# Nanobody design against ApaG

The target is the bacterial protein ApaG.

Target sequence: MNTSSLGDNIQIHIETAYLNEQSDPEAHRYVFSYHITITNHNSFPVQLISRRWVITDGNEQIQEVMGEGVVGEQPVIQPGESYSYTSGTVLPTEVGSMQGHYAMVSEALGEFIAPIPPFTLALPNALH

Starting nanobody, numbered sequentially rather than by an antibody scheme: EVQLVESGGGLVQAGGSLRLSCVASGILAAFLNAAWYRQPPGNERDWVATISLSSTKYADSVKGRFTVSRDNAKNTLYLQMNSLEPEDTATYYCWDDTYDIWGQGTLVTVSS

Here is the predicted structure of the unmutated complex.
């Protein structure tokens, strides 16, 4: 069994928003939220252990973040079920992107990575 | 380069109140998901309260007595602690989810 295929059965859906009330464009602070839904299409439970983010701003500056869990949790996601959470980040620019991965574990097959595809963070009219 | 600094701890009589602050430094700080933890002397660090973009949550032992809040303009997280009990004696730490970073802690001692 190839453990890399375990990540192929983890579906990641992402919705983003610009948080105008928490932002301060005059100070070059643009706050975004992201709501992530993680669905386990494997036949066995998986547990989210950690995340890694690569955050790229509109000036192509990169920030990496690694941390245990998400929002203070390391959820166990049962077969066919989903786990959702909302978090966010601050960019110094009106546009940027995020990508990364979750490190996960299953008791049956051990540790594996679920890639997070790149997604855009942008103000509503930043891209015309 | 984001750093967290707690303050506001000290000695207080049982039944008293304290307000803790946690200031985040750095241009990109925002406390979007954040929490307070505490470590009683000789014990492990325990969760106290969480503030997220949409809600707050509290440990059962502090519900109704403690309130977590934030002021985004000041990049500051607060913990208002009322009706303090000797069992609340601990070093209190703030934590930021975005960067997975901790402050150095502020000591609260509640005397009977």
């Amino acid at each position: 069994m190839n453990t890399s295929s375990l990540g192929d059965n983890i579906q990641i859906h992402i919705e983003t928003a610009y948080l105008n009330e928490q932002s301060d464009p005059e100070a070059h602070r643009y706050v975004f939220s992201y709501h992530i839904t993680i669905t386990n299409h494997n036949s066995f439970p998986v547990q989210l252990i950690s995340r890694r983010w690569v955050i790229t701003d509109g000036n192509e500056q990169i920030q990496e973040v690694m941390g245990e869990g998400v929002v203070g949790e390391q959820p166990v996601i049962q077969p066919g079920e989903s786990y959702s959470y909302t978090s966010g980040t601050v960019l110094p620019t009106e546009v940027g992107s995020m990508q990364g991965h979750y490190a996960m574990v299953s008791e049956a097959l051990g540790e594996f990575i679920a890639p997070i595809p790149p997604f855009t963070l942008a103000l509503p009219n930043a891209l015309h | 380069e984001v750093q967290l600094v707690e303050s506001g701890g000290g000695l207080v009589q049982a039944g008293g109140s304290l307000r803790l602050s946690c200031v985040a430094s750095g241009i990109l700080a925002a406390f979007l998901n954040a929490a307070w933890y505490r470590q009683p002397p000789g014990n492990e660090r325990d969760w106290v309260a969480t503030i997220s973009l949409s809600s707050t949550k509290y440990a059962d032992s502090v519900k109704g007595r403690f309130t977590v809040s934030r002021d985004n303009a000041k990049n500051t997280l607060y913990l208002q602690m009322n009706s303090l009990e000797p069992e609340d004696t601990a070093t209190y730490y703030c934590w930021d989810d975005t960067y997975d970073i901790w402050g150095q802690g502020t000591l609260v001692t509640v005397s009977s």

Every structure and binding outcome here is a computed prediction, and nothing has been measured.

1. When D97F is introduced into the template (the best design so far, here the starting one), the predicted complex is far weaker. In CDR3, D97 forms a salt bridge with target R51, hydrogen-bonds to R51, S87 and the V71 backbone, and rests against V71. With phenylalanine, no reliable bound arrangement emerges. A bulky, uncharged ring is probably a poor substitute for a carboxylate among these polar partners.

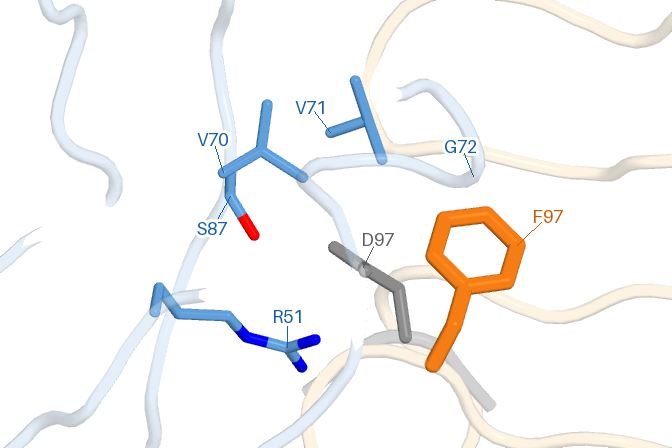
D97F near target R51, V71 and S87, with the old side chain in gray, the new one in orange and target residues in blue. Dashes in these pictures mark polar contacts in a single prediction; the discussion ignores those that don't recur across predictions.

2. Of the template and the A29S candidate, the better predicted binder is the template. The backbone of A29, in CDR1, hydrogen-bonds to target R29, whereas serine only grazes R29 and V90. The added hydroxyl finds no partner and may unsettle the loop beside a nonpolar part of the target.

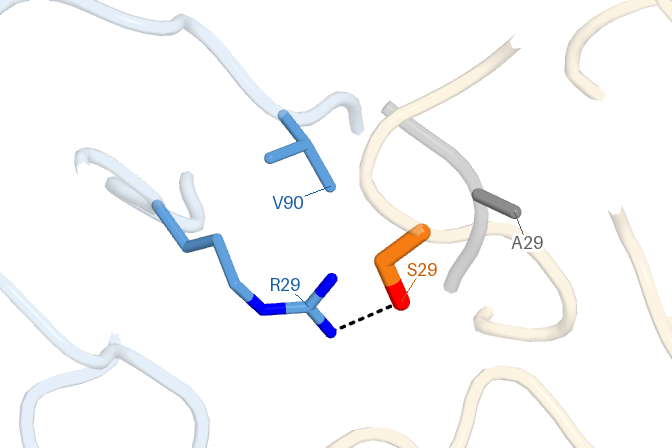
A29S beside target R29 and V90.

3. Applied together, I27R and T98F favor binding in the prediction. CDR1 position 27 keeps its backbone hydrogen bond to target R29. In CDR3, T98 bonds to the target's G88 backbone, while F98 instead bonds through its own backbone to R51 and lays its ring against the strand residues I55, V65 and T89. That greasy surface suits an aromatic ring, though this candidate cannot divide the credit between the mutations. Both enter the template.

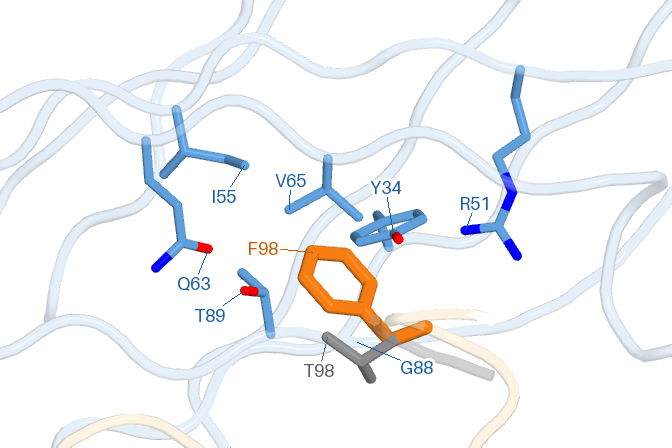
T98F among target R51, I55, V65, G88 and T89.

4. With D97E, the nanobody is expected to grip the target better. Glutamate preserves the salt bridge and backbone bond to target R51 and the contacts with V71. It also restores the hydrogen bond to S87, which aspartate no longer makes in this template. The extra methylene plausibly lets the same charge reach these partners more comfortably. E97 is carried forward.

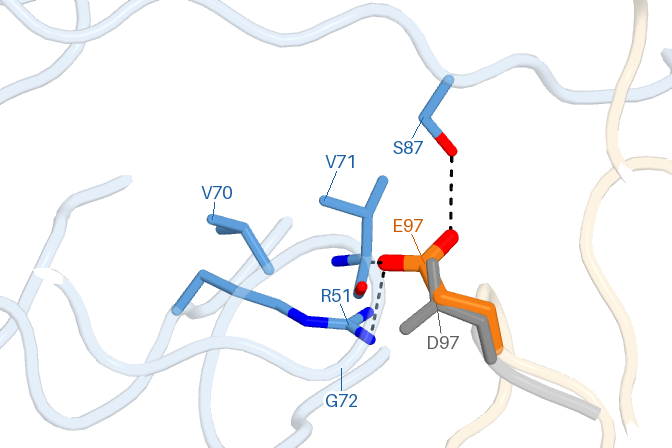
D97E with target R51, V71 and S87.

5. A29L leaves predicted affinity about where it is. In the current template A29 only brushes target R29, and L29 makes a backbone hydrogen bond to it. The larger side chain adds no steady packing, so this position seems to tolerate nonpolar bulk without using it. The template keeps alanine.

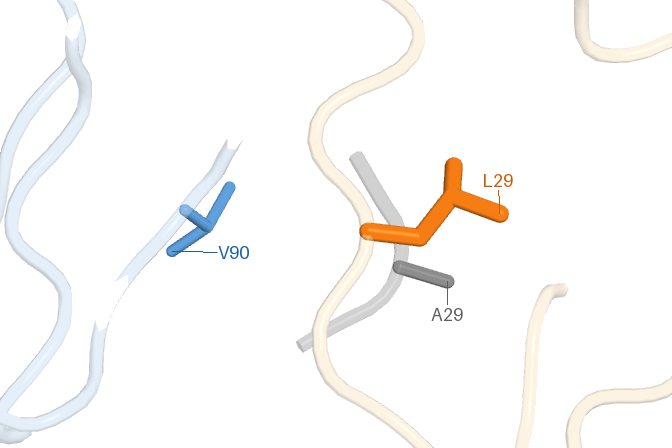
A29L next to target V90.

6. When L53F is introduced, the modelled complex is tighter. L53, in CDR2, touches target L19 and S87, and phenylalanine keeps those contacts while extending to S33 and T86. A broad, flat ring likely covers the small side chains of these strands more fully than leucine can. F53 joins the template.

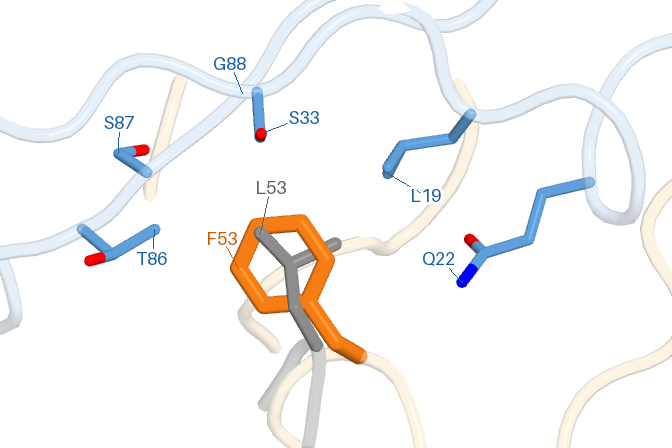
L53F against target L19, S33, T86 and S87.

7. Between the template and a candidate carrying F53Y and F98N, the predicted advantage lies with the template, by a wide margin. Y53 holds on to target L19 and T86 but loses S33 and S87. F98 in this template nestles among target Y34, I55, V65, T89 and M98, whereas N98 merely skims R51, V65 and G88. Both mutations add polarity and shed packing, and either could contribute to the loss.

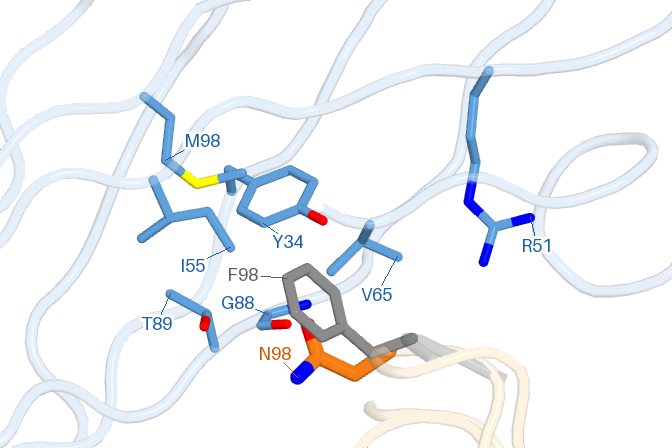
F98N amid target Y34, R51, I55, V65, T89 and M98.

8. The combination of R27I and Y99R is computed to be binding-neutral. R27 is only fleetingly in contact with target R29, and I27 has no lasting partner. In CDR3, R99 leans on target V65 as tyrosine does and adds a hydrogen bond to Q63. Elsewhere, binder L32 reaches target L19 and framework N72 bonds to target Q22. These additions bring no net gain, and the template is unchanged.

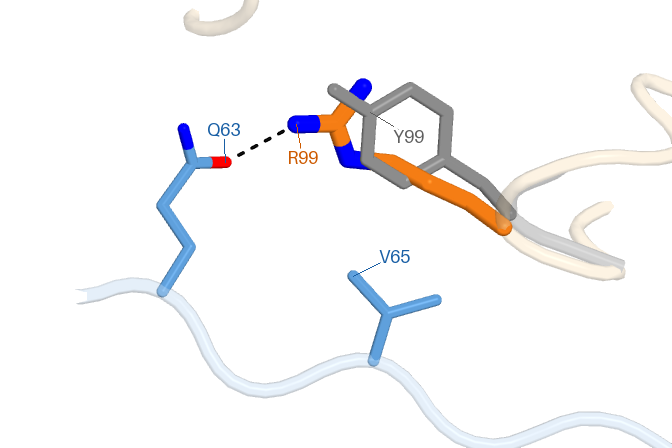
Y99R beside target Q63 and V65.

9. With F53W and E97F, the nanobody's predicted grip is far worse. No dependable pose is found to replace the one in which F53 covers target L19, S33, T86 and S87 and E97 pairs with target R51. The result echoes candidate 1, so phenylalanine at 97 may be enough to explain it. Tryptophan at 53 cannot be judged separately.

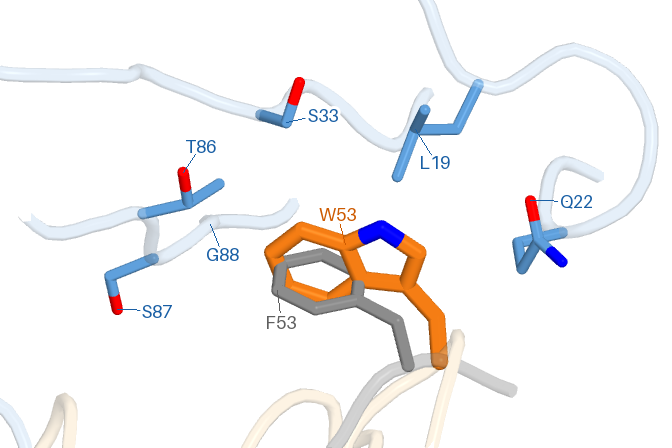
F53W near target L19, S33, T86 and S87.

10. Y99R alone retains the template's predicted affinity. Arginine trades tyrosine's contact with target V65 for a hydrogen bond to Q63, apparently an even exchange, and is not adopted. Since candidate 8 fares the same with isoleucine at 27, that position seems to matter little. This indirectly points to T98F as the useful mutation in candidate 3.

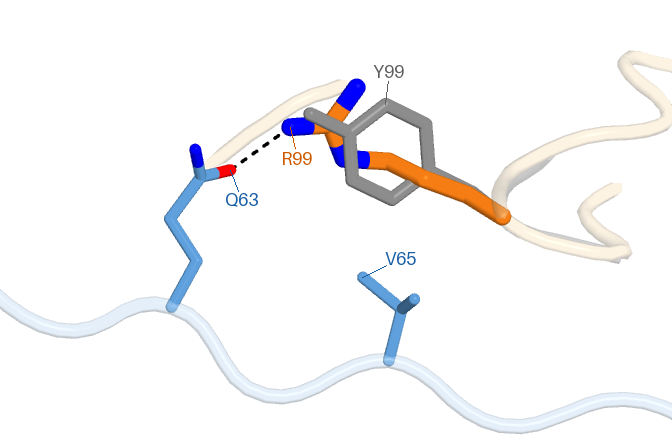
Y99R with target Q63 and V65.

11. When S54R and F98L are introduced together, the computed complex is much weaker. CDR2 position 54 goes from a marginal contact with target Q22 to an equally marginal one with E21. L98 keeps the backbone bond to target R51 and touches T89, but loses Y34, I55, V65 and M98. Leucine may be too small to span that patch, although the arginine could share the blame.

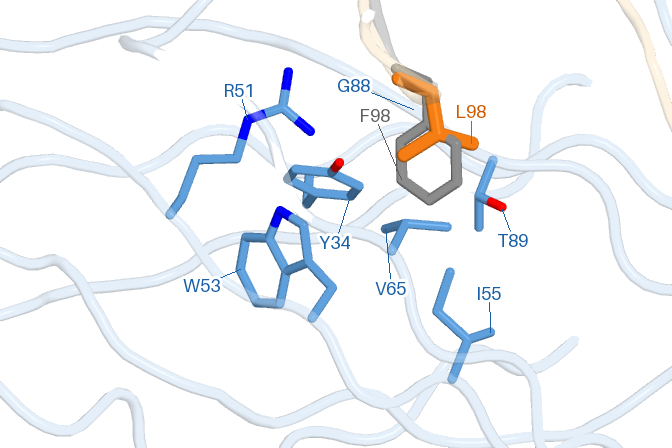
F98L among target Y34, R51, I55, V65 and T89.

12. Of the template and the D100G candidate, the template is by far the better predicted binder. D100, in CDR3, lies against target G67 and hydrogen-bonds to the E68 backbone. Glycine loses both and scarcely reaches target R51. Removing the side chain probably costs an anchor on this strand and may also make CDR3 more flexible.

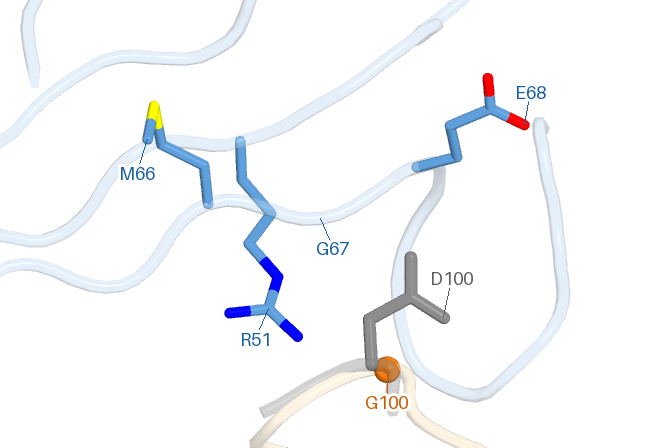
D100G beside target R51, G67 and E68.

13. Applied to the template, Y99P disfavors binding in the model. Proline still meets target V65, and new contacts appear between binder R27 and target P92, binder L28 and target Q63, and binder F98 and target W53. However, F98 loses its backbone hydrogen bond to target R51. Proline's constrained backbone may distort the neighboring residue in a way that the extra packing cannot repay.

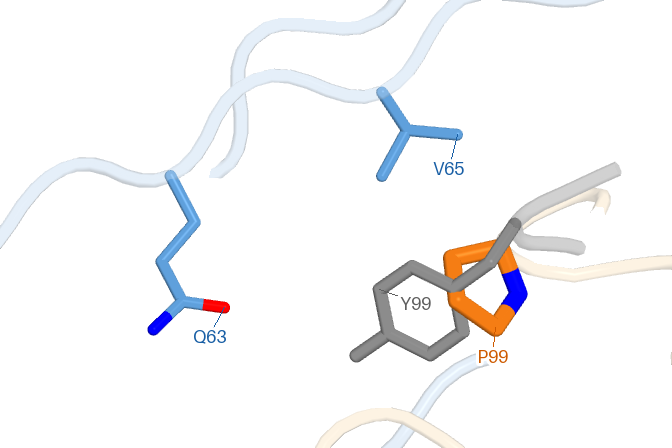
Y99P near target Q63 and V65.

14. With F98N alone, the nanobody is predicted to hold the target less well. Asparagine gives up the ring's hydrophobic contacts and the backbone bond to target R51, and just grazes V65 and G88. Its neighbors rearrange: Y99 moves from target V65 to Q63, and D100 leaves target G67 and E68 for a salt bridge with R51. F98 thus appears to position the loop as well as cover the patch. The drop is smaller than in candidate 7, suggesting that F53Y adds a cost there.

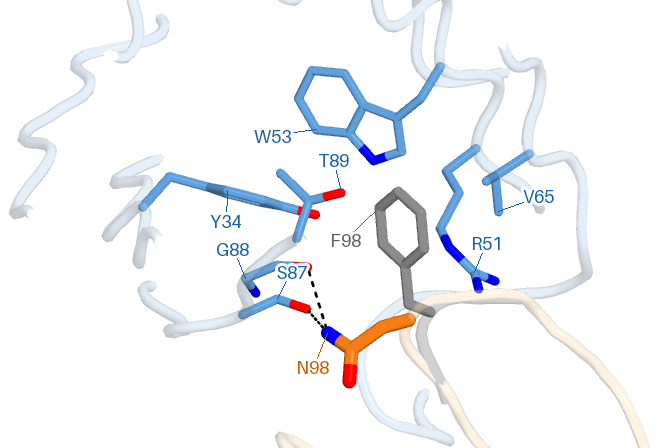
F98N with target Y34, R51, V65, G88 and T89.

15. W95I lowers predicted affinity relative to the template. W95, at the base of CDR3, only lightly touches the target loop at V71 and G72, and isoleucine makes no consistent contact. Such slight contacts do not explain the loss well. Tryptophan may instead support the shape of CDR3.

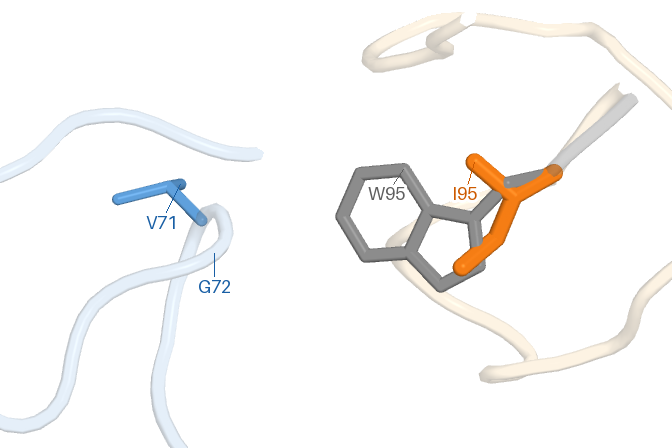
W95I near target V71 and G72.

16. When F98Y and Y99F are introduced together, the modelled complex is about as tight as before. Y98 keeps the backbone bond to target R51 and the packing with V65 and T89, and gains a hydrogen bond to T89 while losing Y34, I55 and M98. F99 sits against target V65 just as tyrosine does. The new bond may offset the lost packing, but the two mutations are not separated. Neither is carried forward.

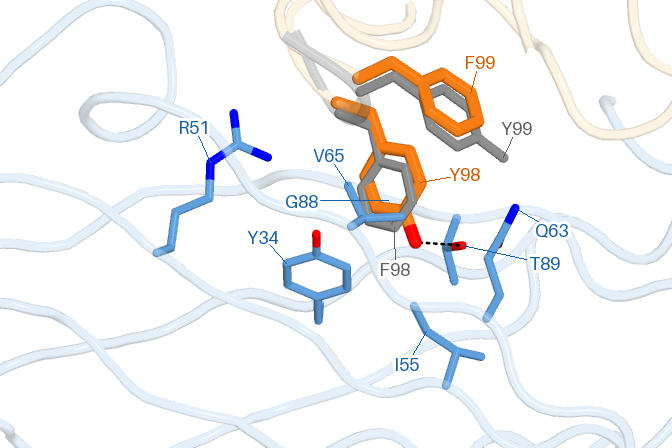
F98Y and Y99F with target R51, I55, V65 and T89.

17. Of the template and the S54Y candidate, the prediction prefers the template. S54 has only a glancing contact with target Q22, and tyrosine finds no stable partner. Away from the mutation, binder F98 loses touch with target M98. The large ring may nudge the whole nanobody, but the local contacts give no clear cause.

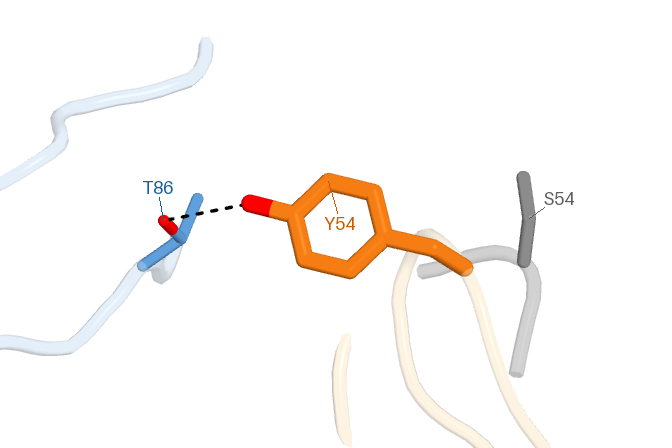
S54Y near target T86, with the old binder laid onto the new pose.

18. N33T is predicted to work against binding. N33, in CDR1, hydrogen-bonds to target S87 and the T86 backbone, while threonine has no steady contact. Binder F53 also loses target T86, and new contacts from binder L32 to target V90 and binder W95 to target V71 do not compensate. The shorter, branched side chain probably cannot reproduce the amide's reach and bonding geometry.

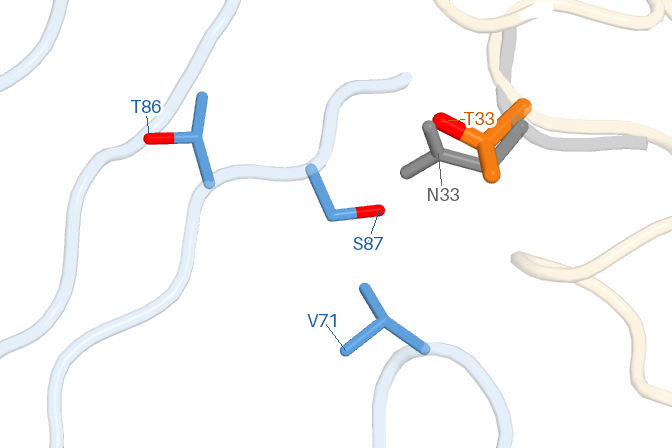
N33T beside target V71, T86 and S87.

19. With E97L, the expected grip on the target is worse. Leucine keeps the backbone bond to target R51 and rests against V71 and G72, but the salt bridge and the hydrogen bonds to S87 and the V71 backbone disappear. Binder F98 also slips off target M98. Unlike phenylalanine, leucine still allows a bound pose, which suggests that losing the carboxylate is costly and that aromatic bulk compounds the cost.

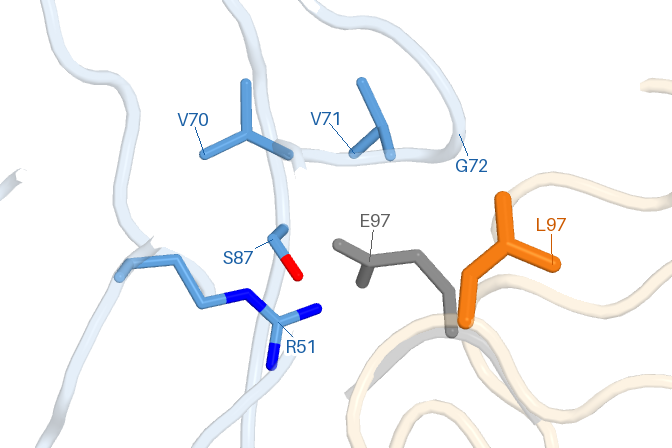
E97L with target R51, V71, G72 and S87.

The best design overall is candidate 6, which carries I27R, L53F, D97E and T98F and is predicted to bind far better than the starting nanobody, with a confidently modelled interface.

Final sequence: EVQLVESGGGLVQAGGSLRLSCVASGRLAAFLNAAWYRQPPGNERDWVATISFSSTKYADSVKGRFTVSRDNAKNTLYLQMNSLEPEDTATYYCWDEFYDIWGQGTLVTVSS

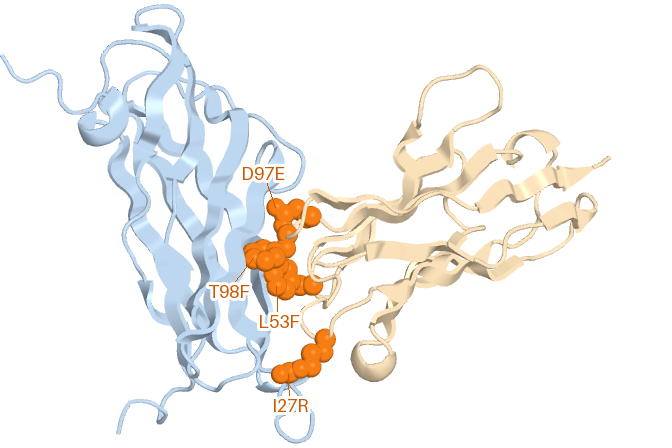
The final complex, with the target in pale blue, the binder in pale orange and side chains that differ from the start as orange spheres.

Against ApaG, the predictions favor an interface built around CDR3. Binder position 97 needs an acid, preferably glutamate, to pair with target R51 and bond to S87 and the V71 backbone. Position 98 needs an aromatic ring over target Y34, I55, V65, T89 and M98, with its backbone free to bond to R51. Phenylalanine serves well, and tyrosine is tolerated alongside Y99F. D100 is worth keeping against target G67 and E68, as is W95, though its role is less clear.

Outside CDR3, the models favor phenylalanine at binder position 53 over target L19, S33, T86 and S87, and asparagine at 33 for its bonds to T86 and S87. Binder L28 and L32 add nonpolar contacts around target V31 and G88 to P92, and framework R70 and N75 bond to target Q22 and R29, respectively, though none of these binder positions is tested by mutation.

There appears to be room to vary binder position 27, to use leucine at 29, and to use arginine at 99. The predictions argue against hydrophobic residues at 97, a small polar residue at 98, proline at 99, glycine at 100, isoleucine at 95, serine at 29, threonine at 33 and tyrosine at 54. They also give little reward to new peripheral contacts, especially when these come at the expense of the central hydrogen bonds and aromatic packing.